Scientist: The target is an accessory factor UbiK family protein from Gammaproteobacteria.

Target sequence: MDNDKFKKWSENFSAILPKSALEVKDDIQKNLRVLVKEAIQKMDLVEKSEVEALKAEINRLKSTLDEIRSKVEK

Starting minibinder: SEEARIARATRASMSAGLKASKAGDHELTVKNLKAIISLSRRMIKVTGSKDKKEMSIASIVFAKTVIAVNEAEIERERNN

In silico complex, binder last:
Amino acid sequence: MDNDKFKKWSENFSAILPKSALEVKDDIQKNLRVLVKEAIQKMDLVEKSEVEALKAEINRLKSTLDEIRSKVEK
Amino acid sequence: SEEARIARATRASMSAGLKASKAGDHELTVKNLKAIISLSRRMIKVTGSKDKKEMSIASIVFAKTVIAVNEAEIERERNN
């Protein structure tokens, strides 16, 4: 994620904070940067796992089709 | 385009949330932030852009945090 884009989004949401939270704004933003990075990394891992599962299923189907074609042709 | 419609609605909810926050209307602020979470989840499902997925994830995390702060403020005001 681009640092400039992250900073603009962080500022947009920080502007919605109530005045009572301004004293801890910097701490909130620092924690949010870590939580966002972790959430993005977790989403990437889930996507990769789903792709690997689909690849395995495709390979199983290919093996089944090759078996059927072999029996039909000979 | 569905992505363009989601983006416009997200911008509108962000603007409304900021307005509500400046007015001290914490409940309306939370309502608009919840709308942003819903719109961000829809963007994740429909977009093929990794960049837009990452921005949507960031929006959910930020919105949930700001909601928690506003809900604490609502509770404090009710102990009046």

Colleague: Every structure and binding outcome here is a prediction from a modelled interface, not a measurement.

Scientist: In the first trial, is binding predicted to be worse or better with Leu18Lys/Phe62Leu in the binder?

Colleague: Neither; about the same, so the starting sequence remains the working design. Lys18, in the binder's first helix, gives up leucine's contact with target Ala15 but hydrogen-bonds to target Asn12. Leu62, in the third helix, keeps the target's Ser10, Phe13 and Leu32 but loses Phe6, Trp9 and Val36. The gains and losses may cancel.

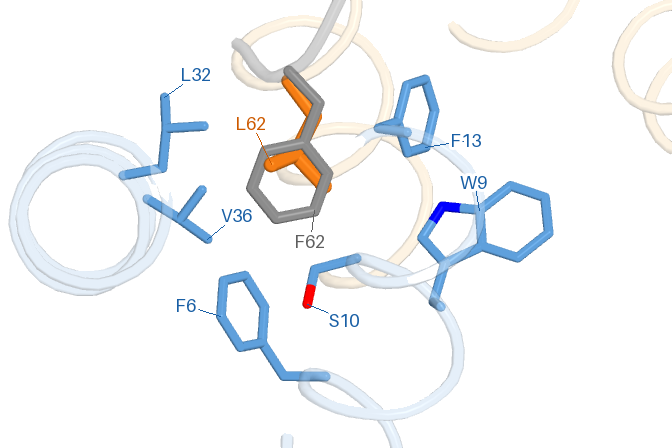
Phe62Leu near target Phe6, Trp9, Phe13 and Leu32, with the old side chain gray, the new one orange and target residues blue. Each close-up shows one of several predicted models, with close polar atoms joined by dashes; the discussion ignores those that don't recur across predictions.

Scientist: Quick check on Thr29Phe/Lys53Leu/Arg76Leu: gain, loss or wash?

Colleague: A large predicted loss. The complex can't be modelled reliably, so only the old contacts offer clues. Binder Lys53 forms a salt bridge with target Glu47, which leucine cannot do. Binder Thr29 and Arg76 only graze target Ile16 and Ser20, respectively.

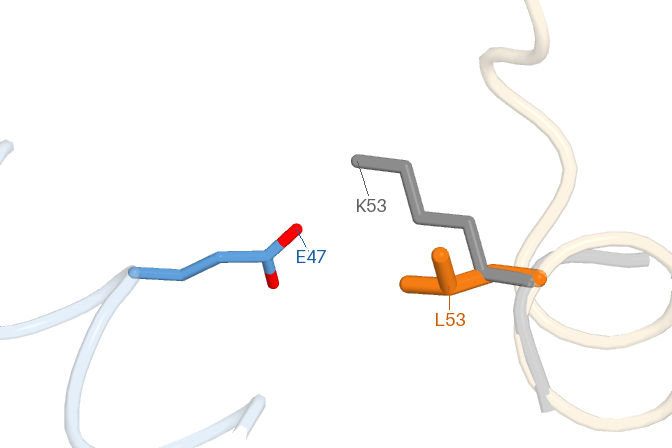
Lys53Leu beside target Glu47, with the variant laid onto the earlier design's pose.

Scientist: Should Asp51Phe/Glu73Leu be considered a gain-of-binding variant?

Colleague: No, it is predicted to lose binding, and its placement is uncertain. At opposite ends of the binder's third helix, Asp51 pairs with target Lys5 and Glu73 hydrogen-bonds to target Ser20. Hydrophobic side chains can supply neither interaction, which may explain the loss.

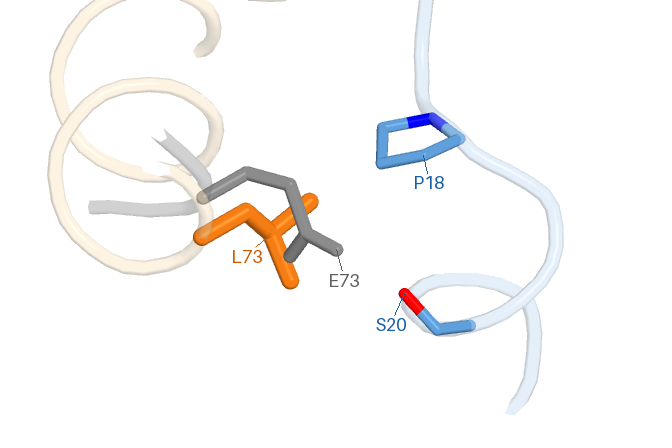
Glu73Leu beside target Pro18 and Ser20.

Scientist: Is binding worse or better with Glu54Ile/Glu73Lys?

Colleague: Predicted worse, again without a dependable structure. Binder Glu54 rests against target Ile40 but sits near the like charge of target Asp44. Isoleucine would remove that repulsion, yet any benefit is hidden, perhaps because lysine at 73 disturbs the hydrogen bond to target Ser20.

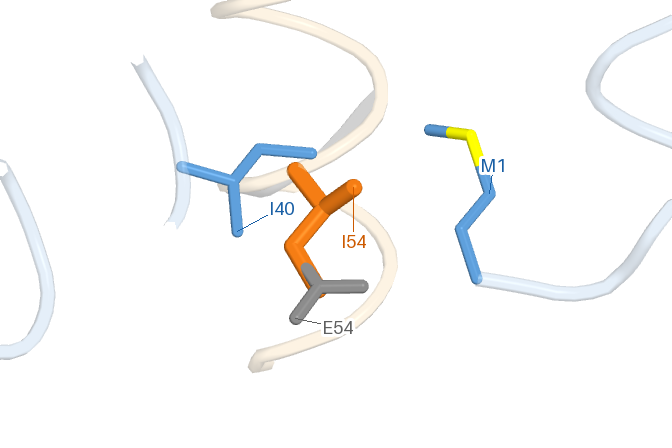
Glu54Ile near target Met1 and Ile40, with the variant overlaid on the earlier pose.

Scientist: Gain, loss or wash for Leu18Ile/Lys50Glu/Ile57Ala?

Colleague: A predicted loss, with no clear binding arrangement. Binder Ile57 nestles against target Ala39, Ile40 and Met43, and alanine probably leaves a gap. Glu50 would also bring negative charge near target Asp44, while Ile18 reshapes the contact with target Ala15 and Ile16.

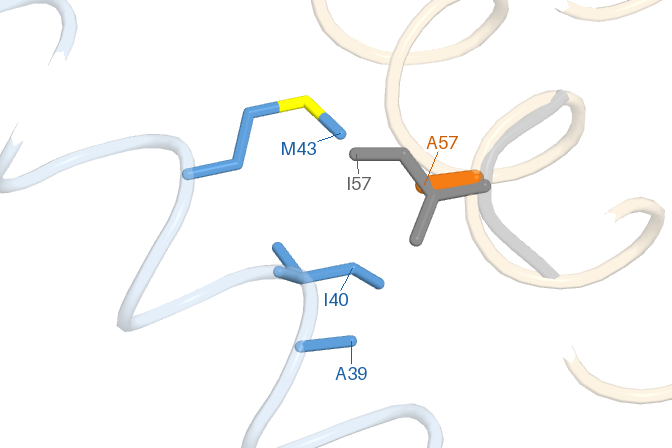
Ile57Ala facing target Ala39, Ile40 and Met43.

Scientist: Does Ala63Leu/Val69Ile/Glu73Lys count as gaining binding?

Colleague: No, predicted binding falls sharply, and the pose is unresolved. Binder Ala63 lies against target Phe13, and binder Val69 against the target's loop residues Leu17 and Pro18. Larger side chains may crowd these spots, and the glutamate that bonds to target Ser20 is gone too.

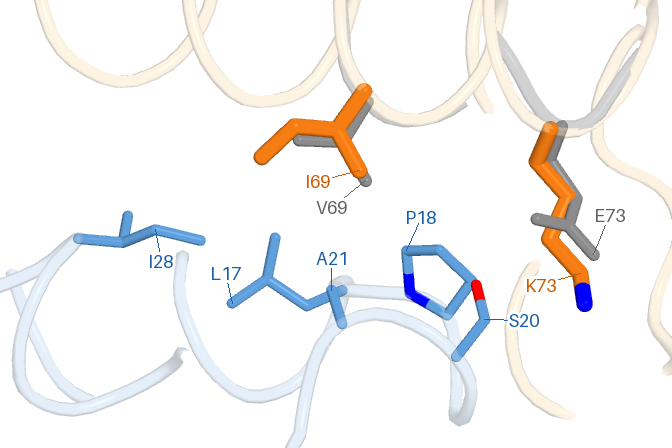
Val69Ile/Glu73Lys near target Leu17, Pro18 and Ser20, superimposed on the earlier pose.

Scientist: Worse or better with Ala58Leu/Phe62Leu?

Colleague: Worse, by prediction, with no trustworthy placement. Binder Ala58 sits against target Val36, one helical turn from position 62. Since Phe62Leu is tolerated alongside Leu18Lys, I suspect there is too little room for leucine at 58.

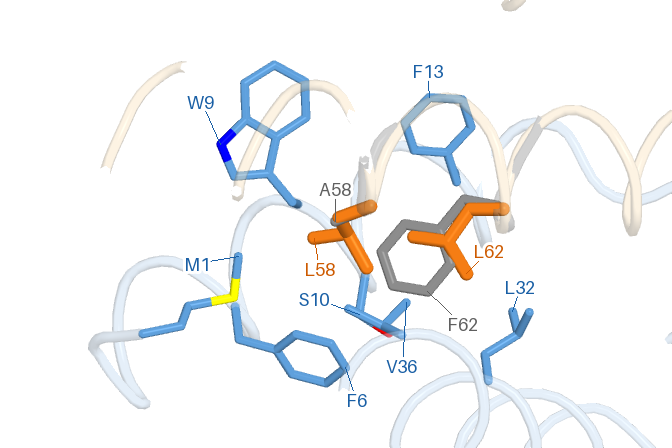
Ala58Leu/Phe62Leu among target Phe6, Trp9, Phe13 and Val36, laid onto the earlier pose.

Scientist: What about Met14Val/Met55Asn/Phe62Leu: gain, loss or wash?

Colleague: A predicted loss, and the docking is uncertain. Binder Met14 covers target Asn12 and Phe13, while Met55 reaches target Met1, Lys5 and Trp9. Shorter replacements probably cannot match methionine's flexible, hydrophobic reach, especially with position 62 also shrinking.

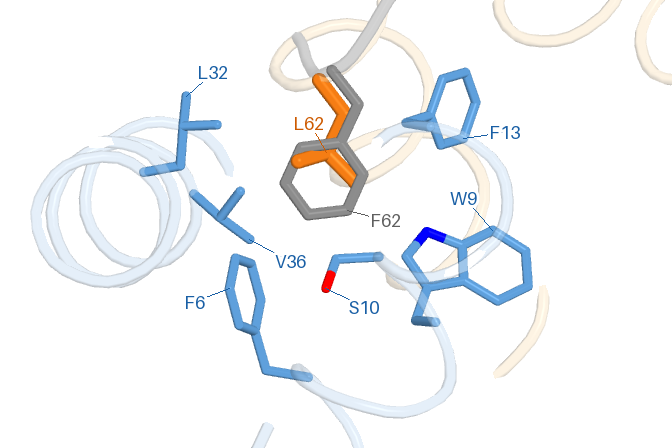
Phe62Leu near target Phe6, Trp9, Phe13 and Val36.

Scientist: Is Arg11Ser/Leu33Tyr/Phe62Ile a gain-of-binding variant?

Colleague: No, it is expected to bind less well, with no settled pose. Binder Arg11 has no steady target contact to lose. Leu33, in the binder's second helix, meets target Phe13 and Ile16, where tyrosine may be too bulky. Isoleucine, branched close to the backbone, may also fit position 62 poorly.

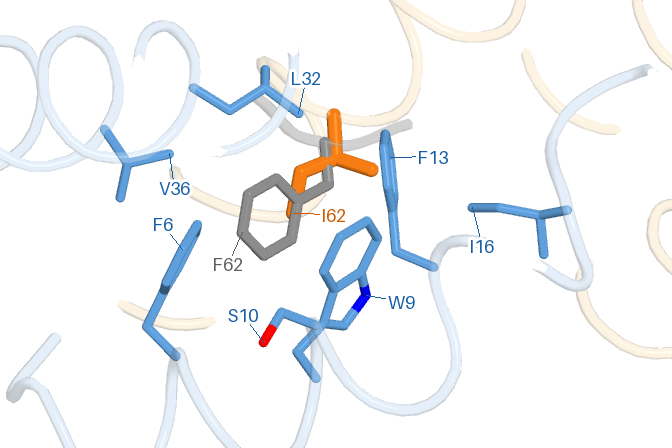
Phe62Ile near target Trp9, Phe13, Leu32 and Val36.

Scientist: Is binding worse or better with Glu54Leu/Ala58Glu?

Colleague: Predicted worse, without a reliable complex. Leu54 would remove the repulsion with target Asp44, but Glu58 puts a larger, charged group where alanine meets target Val36. Burying that charge could outweigh any relief.

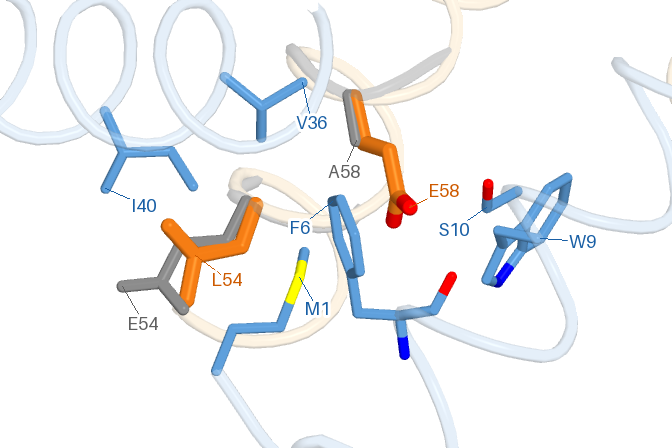
Glu54Leu/Ala58Glu near target Phe6, Val36 and Ile40, overlaid on the earlier pose.

Scientist: Quick check on Phe62Leu/Glu73Leu/Arg76Tyr: gain, loss or wash?

Colleague: Loss, the prediction says, and the binder's position is unclear. Besides trimming position 62, this replaces both charged residues near target Ser20. Every variant so far that removes Glu73 fares worse, hinting that its hydrogen bond matters, though it never changes alone.

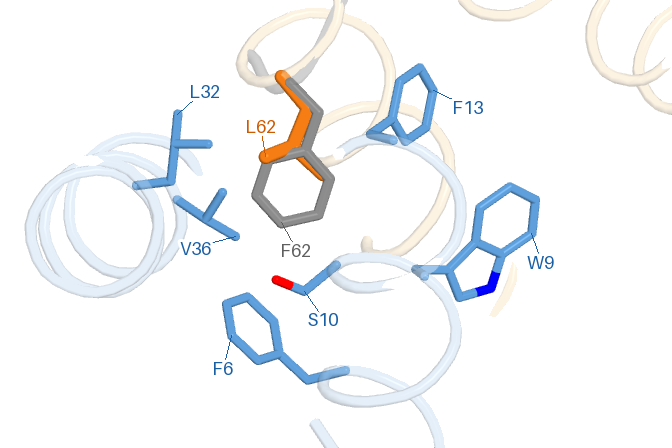
Phe62Leu near target Phe6, Trp9, Phe13 and Leu32, superimposed on the earlier pose.

Scientist: Should Met14Leu/Leu33Trp/Phe62Asp be considered a gain?

Colleague: No, it loses a great deal of predicted binding and has no credible pose. All three original residues touch target Phe13. Aspartate at 62 would drive a charge into the hydrophobic center of the interface, and tryptophan at 33 may crowd it.

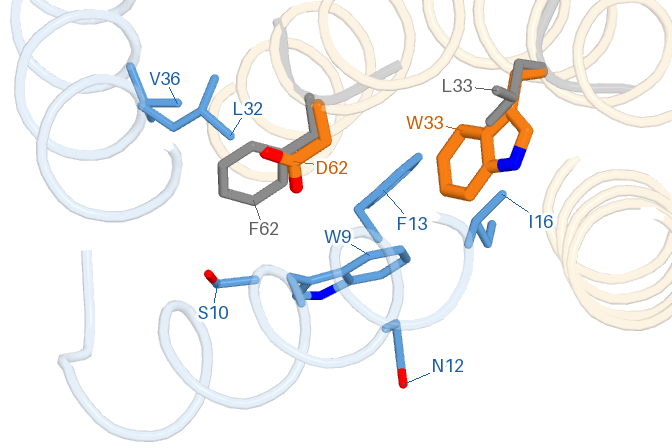
Leu33Trp/Phe62Asp around target Phe13, Ile16 and Leu32, laid onto the earlier pose.

Scientist: Worse or better with Thr10Val/Leu18Lys/Glu54Gln?

Colleague: Predicted better, and this becomes the working design. Binder Val10 leans on target Trp9, where threonine has no steady contact. Lys18 hydrogen-bonds to target Asn12 and keeps Ala15, though not Ile16. Gln54 retains target Ile40, drops the charge near Asp44 and hydrogen-bonds to the backbone of Met1. Each could help, but their shares can't be separated.

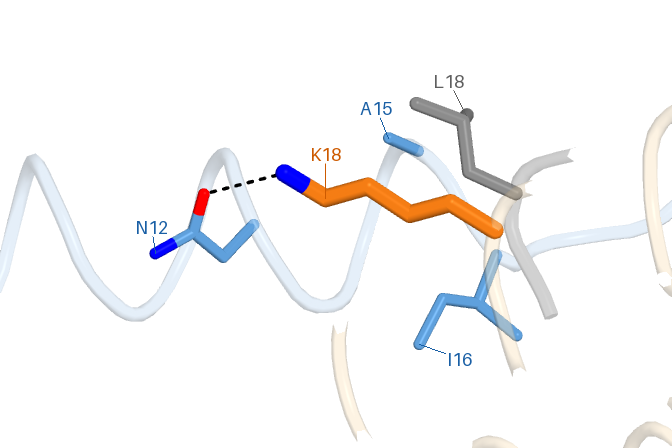
Leu18Lys beside target Asn12, Ala15 and Ile16.

Scientist: Gain, loss or wash for Phe62Leu/Thr65Gly?

Colleague: A large predicted gain, so both mutations join the working design. Binder Leu62 holds target Ser10, Phe13, Leu32 and Val36, releasing Phe6 and Trp9, while binder Ala58 picks up Phe6. Gly65 only brushes target Leu32, which threonine rests against. Less bulk may let the helices settle together differently, but the contacts don't explain so large a gain. Phe62Leu brings no improvement in its earlier combinations, so context seems to matter.

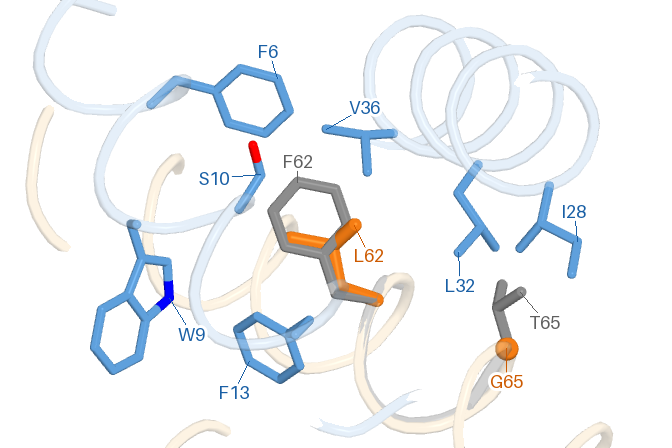
Phe62Leu/Thr65Gly facing target Phe6, Phe13, Leu32 and Val36.

Scientist: Is Thr29Asp/Ile36Val/Leu62Phe a gain-of-binding variant?

Colleague: No, it loses predicted binding. Restored Phe62 regains target Phe6 and Trp9 and adds Arg33, and binder Val36 engages target Phe13, so broader contact isn't enough. Asp29 places a charge against hydrophobic target Ile16, which may be costly. Binder Ser21 also shifts its hydrogen bonding from the backbone of target Ile16 to that of Ala15 and Leu17.

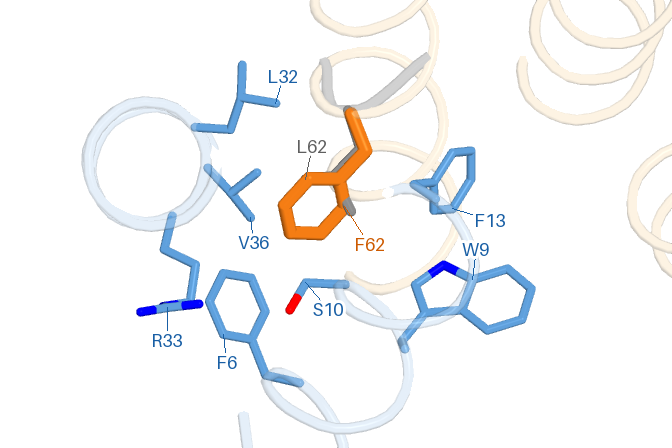
Leu62Phe near target Phe6, Trp9, Phe13 and Arg33, with the old binder laid onto the new pose.

Scientist: Is binding worse or better with Ala58His/Val69Pro?

Colleague: Far worse in the prediction, though the contacts don't show why. Binder His58 keeps target Phe6 and Val36 and adds a hydrogen bond to Ser10, while Pro69 still meets target Leu17 and Pro18. Proline may distort the third helix, or histidine may be too large for alanine's place.

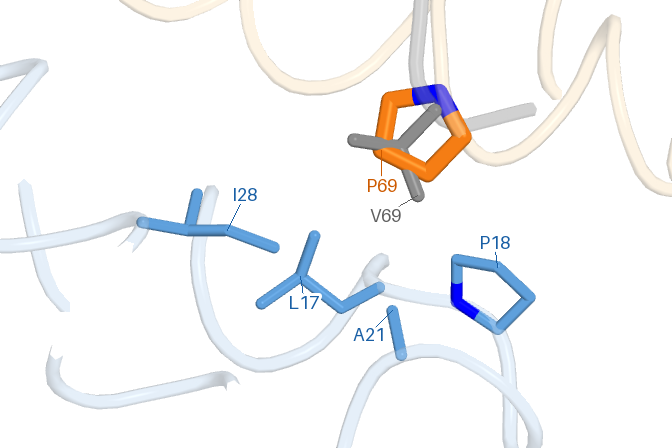
Val69Pro beside target Leu17 and Pro18.

Scientist: Quick check on Met55Phe/Ser59Pro/Val61Leu: gain, loss or wash?

Colleague: A large predicted loss, with no dependable pose. Binder Ser59 hydrogen-bonds to target Trp9 in the working design; proline forfeits that and probably kinks the helix. Phe55 stiffens the side chain facing target Met1, Lys5 and Trp9, and Leu61 adds bulk against target Leu35 and Val36.

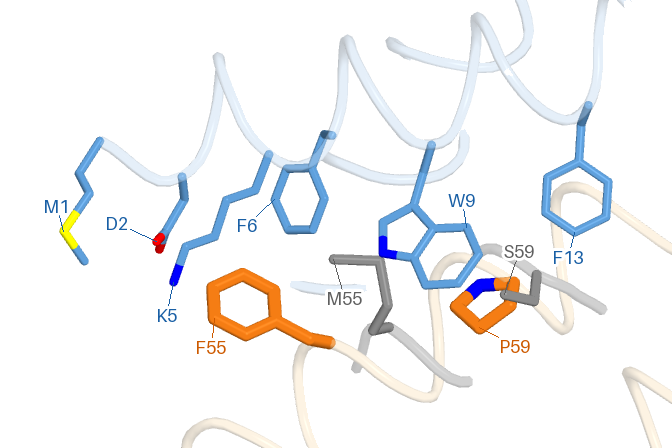
Met55Phe/Ser59Pro near target Met1, Lys5 and Trp9.

Scientist: Should Gly17Ala/Thr29Ala be considered a gain-of-binding variant?

Colleague: Yes, it gains predicted binding and becomes the working design. Binder Ala17 sets a methyl group against target Ile16, which glycine hardly reaches, and alanine generally favors helices. Ala29, like threonine, only skims Ile16. Elsewhere, binder Lys18 regains target Ala15 and binder Asn70 hydrogen-bonds to the Ile16 backbone. A snugger fit there is plausible, but neither mutation is tested alone.

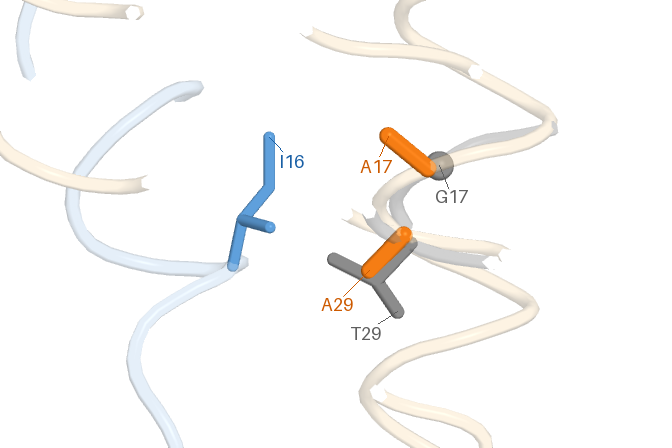
Gly17Ala/Thr29Ala beside target Ile16.

Scientist: Which design is best overall?

Colleague: That last one, carrying Thr10Val/Gly17Ala/Leu18Lys/Thr29Ala/Glu54Gln/Phe62Leu/Thr65Gly. It is predicted to bind far better than the start, with a confidently modelled interface.

Final sequence: SEEARIARAVRASMSAAKKASKAGDHELAVKNLKAIISLSRRMIKVTGSKDKKQMSIASIVLAKGVIAVNEAEIERERNN

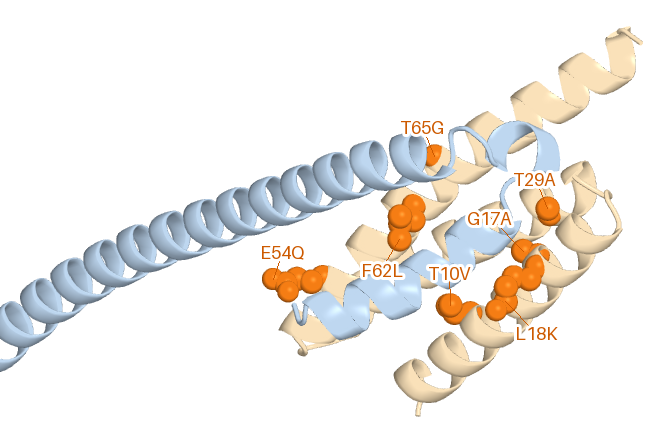
The final complex, with the target pale blue, the binder pale orange and side chains that differ from the start as orange spheres.

Scientist: So what does this target want from a binder?

Colleague: The predictions favor a closely fitted hydrophobic center. The binder's third helix carries most of it: Met55 on target Trp9, Ile57 and Val61 along the target's Leu35-to-Met43 stretch, Leu62 and Val66 on target Phe13, and Val69 on the Leu17 and Pro18 loop. Binder positions 58, 63 and 65 are small in the best design, with Leu62 favored in company with Gly65. From the other helices, Val10, Met14, Ala17 and Leu33 cover target Trp9, Phe13 and Ile16.

Around the rim, they favor polar partners: binder Asp51 for target Lys5, Lys53 for Glu47, Lys18 for Asn12, Glu73 for Ser20, and neutral Gln54 for the Met1 backbone. They disfavor charges against hydrophobic patches, extra bulk at 33 or 58, prolines in the third helix, and hydrophobic replacements for the rim's salt bridges and hydrogen bonds. Because the mutations always come in groups, each single-position preference remains an inference.